# Designing a minibinder against a phage minor tail protein

This site on the minor tail protein from unclassified Dolichocephalovirinae mixes hydrophobic side chains with acidic and basic ones across helices and loops. A binder has to cover the greasy surface without stranding the charges beside it. All structures here were predicted, and every outcome was computed from them rather than measured.

Target sequence: MLTPDRLKAFVTERDALNEALEHLARALYIFRLDEPVKPKDQRLDTVVYGYLESWELDEARGDKPETVDVKFYVSGSYGYQDWAEVSFPLSYLAPVAEGADPAWLAPETAARDAKRTAAAKRRDEARRAAEAEDRATLAKLQAQYPDA

Starting 93-residue binder: MNLKDLTQEEKEELVNEAIFNMKRVYYLTKEEAKEIMKGRADDVAFSLAFEFEYDGEPYTLAIITPYENGKPKRKQDLFLYRGDDLSEAVQLN

## 1. Positions 72 and 75

The first variant changed the binder's P to A at position 72 and K to Q at position 75. P72 had rested on target E19, while K75 had paired with target D45 and touched V48. Predicted affinity was essentially unchanged, so the starting design remained the running best. A72 made no lasting contact, but Q75 hydrogen-bonded to D45 and still touched V48, suggesting that a neutral donor could substitute for the charge.

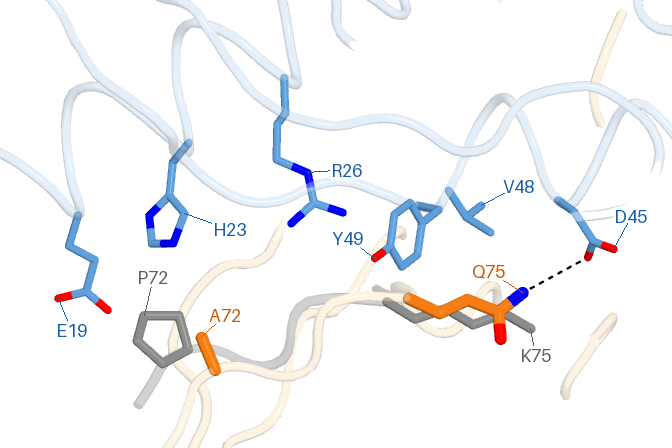
K75Q and P72A near target E19, D45 and V48, with old side chains gray, new ones orange and target residues blue. Dashes in these pictures mark polar contacts in a single prediction; a bond that most other predictions lack is treated as absent in the text.

## 2. Position 74

R to L at position 74 replaced a loop residue that lay against target Y51 and made backbone hydrogen bonds to R26 and G50. The modelled interface deteriorated. L74 kept Y51 but bonded to the backbone of Y49 instead, and binder E12, T29 and P72 lost contacts. The branched side chain may have reseated the loop.

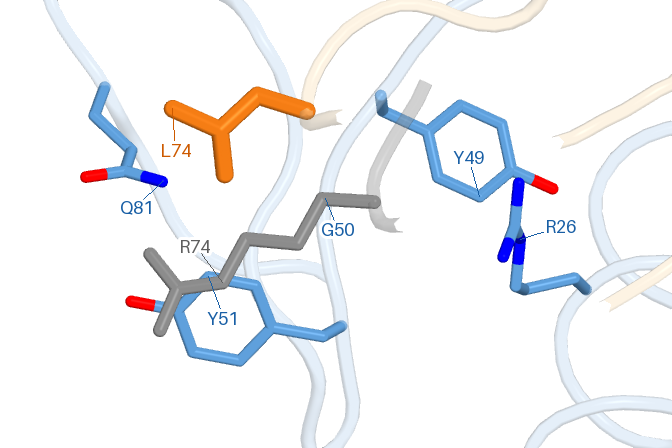
R74L with target R26, Y49, G50 and Y51.

## 3. Position 72

P to L at position 72 enlarged the residue touching target E19. The calculation showed no preference, and proline stayed. Leucine covered the same glutamate, and binder F20 gained a backbone hydrogen bond to target R112, without evident benefit.

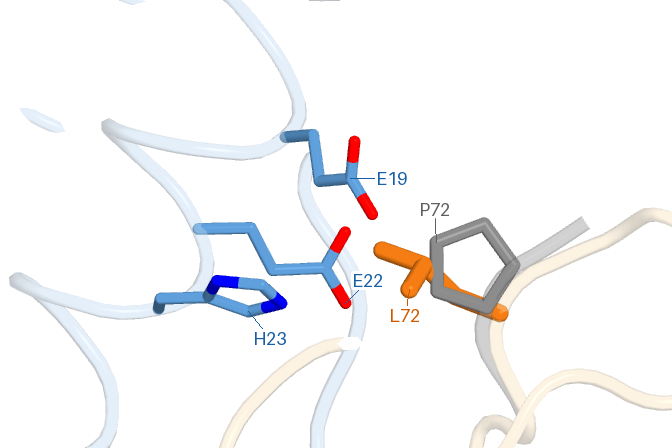
P72L beside target E19, E22 and H23.

## 4. Positions 27 and 63

This variant combined Y to E at position 27 with I to L at position 63. Y27 had contacted target V96 and P102 and hydrogen-bonded to W104, whereas I63 only grazed target I30. Predicted affinity fell sharply, and the binder could not be placed reliably. A carboxylate on that hydrophobic patch was the likelier cause, though the replacements were not separated.

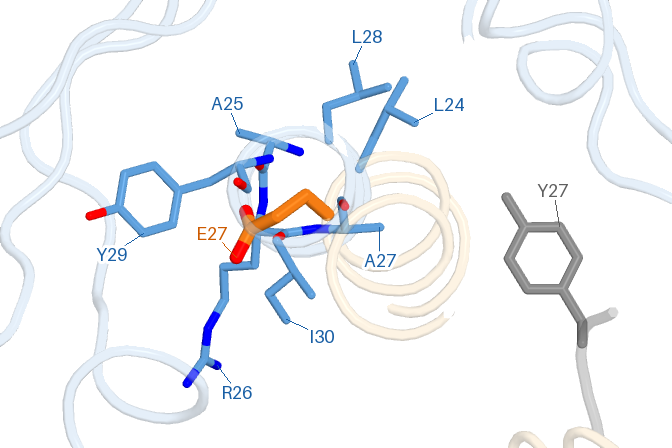
Y27E, overlaid on the earlier design's pose, with target residues L24 through I30.

## 5. Position 8

Q to L at position 8 altered a helix residue that scarcely reached target L44. Predicted affinity held level, and the replacement was dropped. L8 only brushed target Q42 and L44, probably too peripheral to bury much surface. Binder R74 lost its backbone bond to target G50, so that bond alone seemed dispensable.

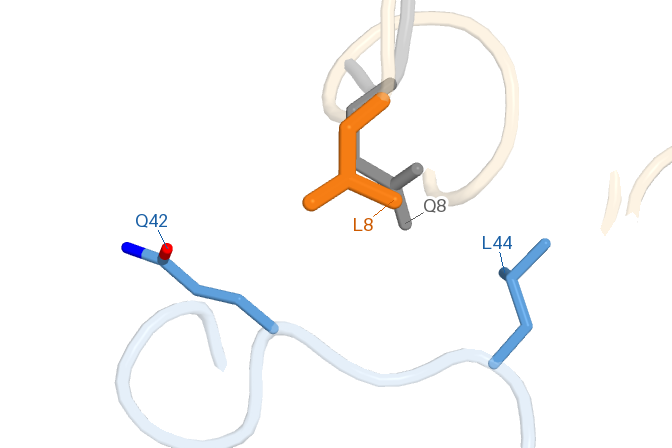
Q8L near target Q42 and L44.

## 6. Position 27

Y to N at position 27 removed the ring that met target V96, P102 and W104. The variant was strongly disfavored by the calculation, again with no dependable binding pose. Since a lone, neutral replacement sufficed, the missing aromatic bulk probably mattered more than added charge.

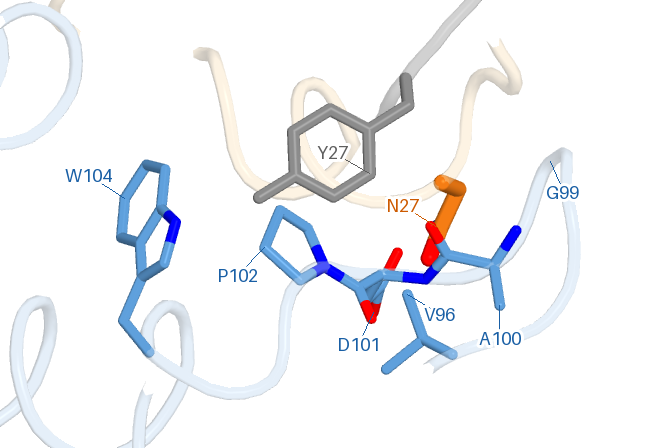
Y27N, overlaid on the earlier design's pose, with target V96, P102 and W104.

## 7. Positions 47 and 72

S to A at position 47, a strand site with no persistent target contact, accompanied P to L at position 72, beside target E19. The modelled interface improved, and this variant became the running best. L72 now reached target E22 as well as E19, while A47 remained out of contact. Because L72 alone had been neutral, A47 appeared to contribute, by itself or with the leucine, perhaps by subtly repositioning the strand.

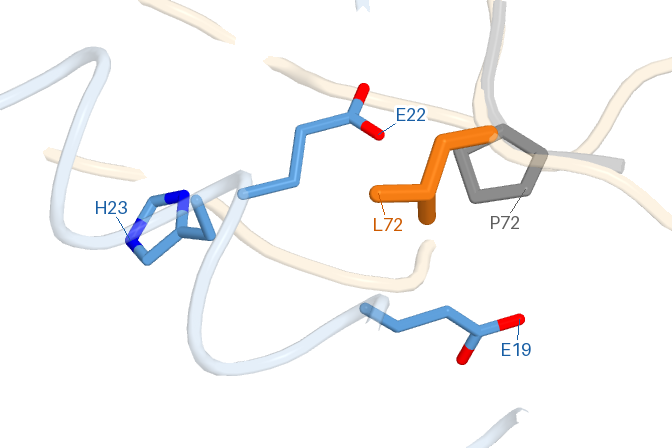
P72L with target E19, E22 and H23.

## 8. Position 22

M to P at position 22 replaced a loop residue nestled against target F31 and R112. Predicted affinity rose, and P22 joined A47 and L72 in the running best. Yet proline only skimmed R112, and binder R24 lost a salt bridge to target D101. The contacts did not explain the gain; proline may have stiffened the loop in a useful shape.

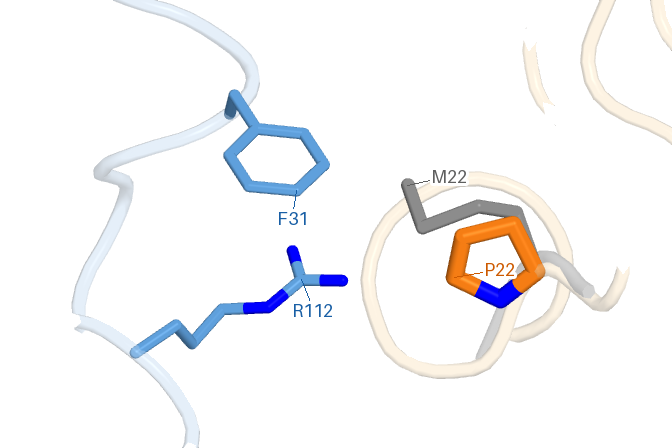
M22P beside target F31 and R112.

## 9. Positions 8 and 75

Q to R at position 8, at the fringe of target L44, was paired with K to A at position 75, which had engaged target D45 and V48. The result was far inferior by the score. R8 found no partner, A75 only grazed V48 and Y49, and binder Q76 lost its backbone bond to V48. Given that Q75 had been tolerated, leaving D45 without a donor was a plausible cause, although R8 could have contributed.

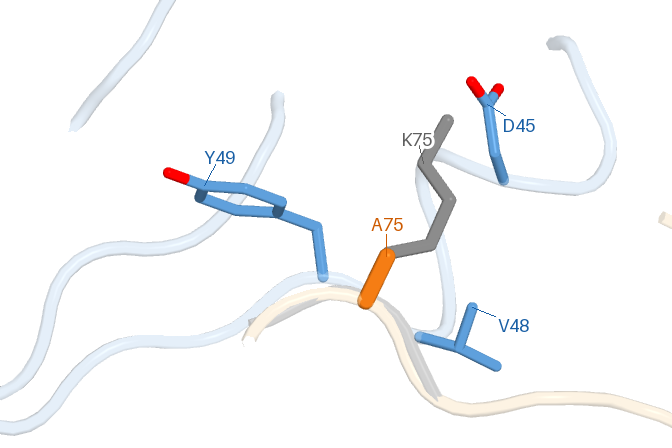
K75A near target D45, V48 and Y49.

## 10. Positions 12 and 76

The replacements were E to Q at position 12 and Q to E at position 76. E12 had touched target P39; Q76 had lain against target R26 and V48, bonding to the latter backbone to backbone. Predicted affinity was much lower. Q12 added contacts with V37 and L44, while E76 formed a salt bridge with R26 but let go of V48. Binder Y27 also lost its backbone bond to target G99. The new ion pair may have drawn the loop away, though neither replacement was tested alone.

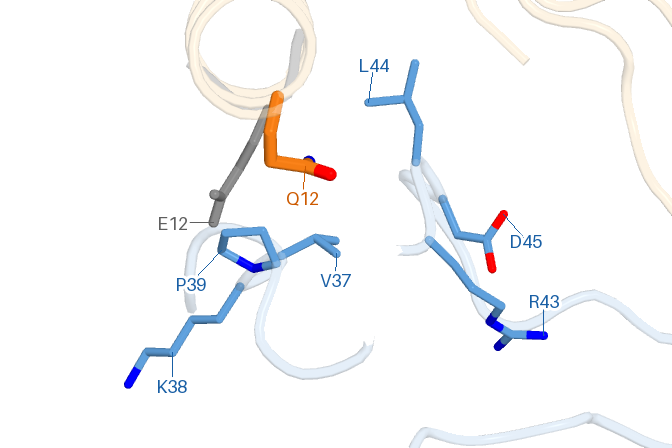
E12Q among target V37, P39 and L44.

## 11. Position 92

L to Y at position 92 enlarged a residue just within reach of target L44. The variant tied with the running best and was not kept. Tyrosine packed more fully on L44, but binder V15 and L78 already covered it, perhaps leaving little to gain.

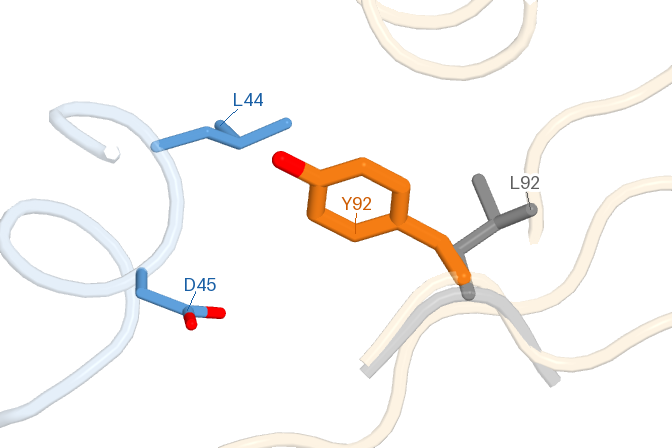
Y replacing L92 near target L44 and D45.

## 12. Positions 12 and 76

E to A at position 12 and Q to A at position 76 shortened the residues touching target P39 and target R26 and V48, respectively. The modelled interface was about as good, and the running best stood. A12 still touched P39, and A76 lost R26 but kept both its packing and backbone bond with V48. Alongside variant 10, this suggested that holding V48 mattered more than either original side chain.

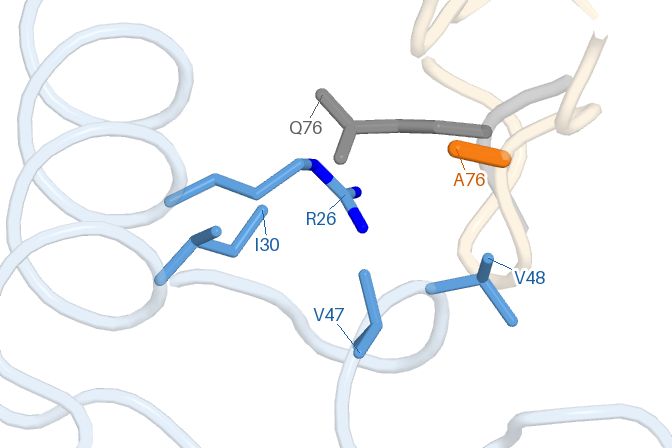
Q76A with target R26, V47 and V48.

## 13. Position 28

L to E at position 28 changed a loop residue in slight contact with target E98. The calculation disfavored it. E28 had no stable target contact; repulsion from E98 or poorer packing within the binder were possible explanations.

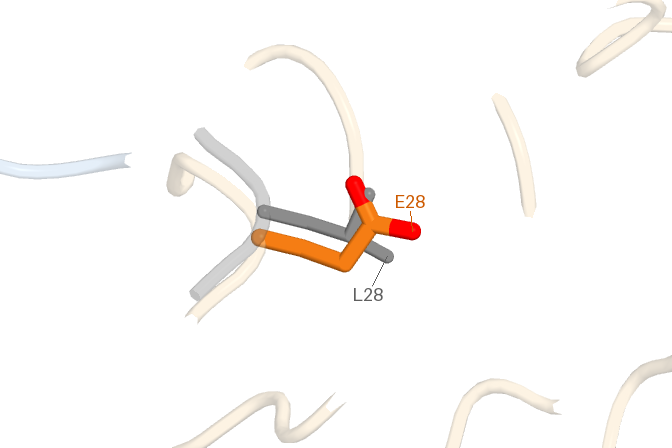
L28E, with no target residue near enough to draw.

## 14. Positions 24 and 78

R to Q at position 24 came with L to N at position 78. R24 had brushed target G99 and D101, and L78 had sat against target L44 and V48. The modelled interface deteriorated greatly. Neither new residue held a contact, and binder Y27 lost its backbone bond to G99. Asparagine likely suited the aliphatic patch poorly, but removing a positive charge near D101 may also have counted.

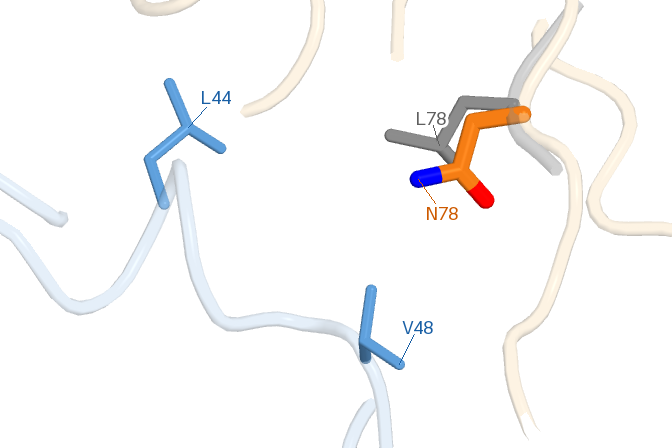
L78N beside target L44 and V48.

## 15. Positions 30 and 73

K to Q at position 30 and K to E at position 73 removed lysines that had, respectively, grazed target E98 and made a backbone hydrogen bond to target R26. Predicted affinity fell steeply. Both contacts vanished, the binder shifted, and its V15, Y27 and F46 lost interactions. The more negative binder may have suited the site's acidic residues less well, though the individual effects were unresolved.

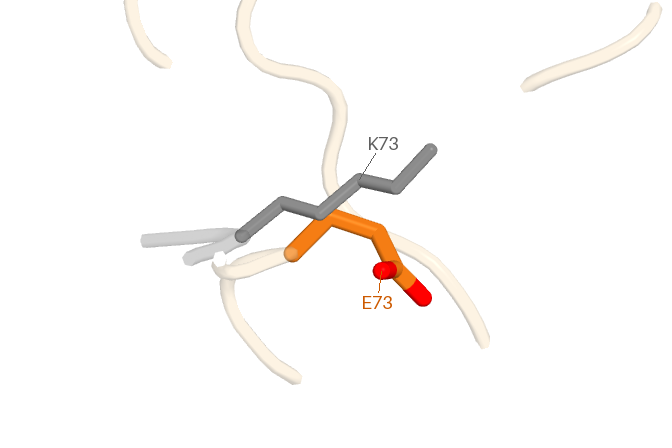
K73E, with no target residue close enough to show.

## What the predictions favor

The best design was variant 8, carrying P22, A47 and L72. Its interface was confidently modelled, and its predicted affinity was far higher than that of the starting design.

Final sequence: MNLKDLTQEEKEELVNEAIFNPKRVYYLTKEEAKEIMKGRADDVAFALAFEFEYDGEPYTLAIITPYENGKLKRKQDLFLYRGDDLSEAVQLN

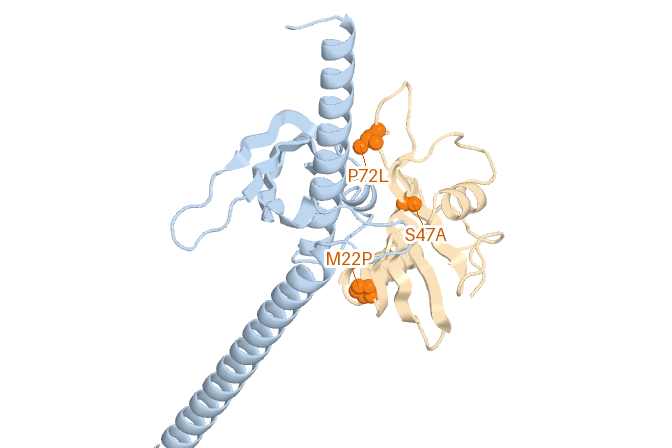
The final complex, with the target pale blue, the binder pale orange and side chains that differ from the start as orange spheres.

The predictions favor an aromatic residue at binder position 27, where tyrosine covered target V96 and P102 and ultimately hydrogen-bonded to H23, G99 and A100. They also favor proline at 22, and alanine at 47 together with leucine at 72. Binder V15, N16, I19, F20 and F46 formed much of the remaining interface but were never varied.

In the binder's 73–78 stretch, the calculations support keeping arginine at 74 and, less certainly, a donor for target D45 at 75, a residue at 76 that preserves the backbone bond to target V48, and a hydrophobe at 78. Extra hydrophobic contact at 8 or 92 brought no predicted gain. The replacements to avoid are small polar residues at 27, leucine at 74 and glutamate at 28. Paired changes also caution against glutamate at 73 or 76 and against removing the positive charges at 24 and 30.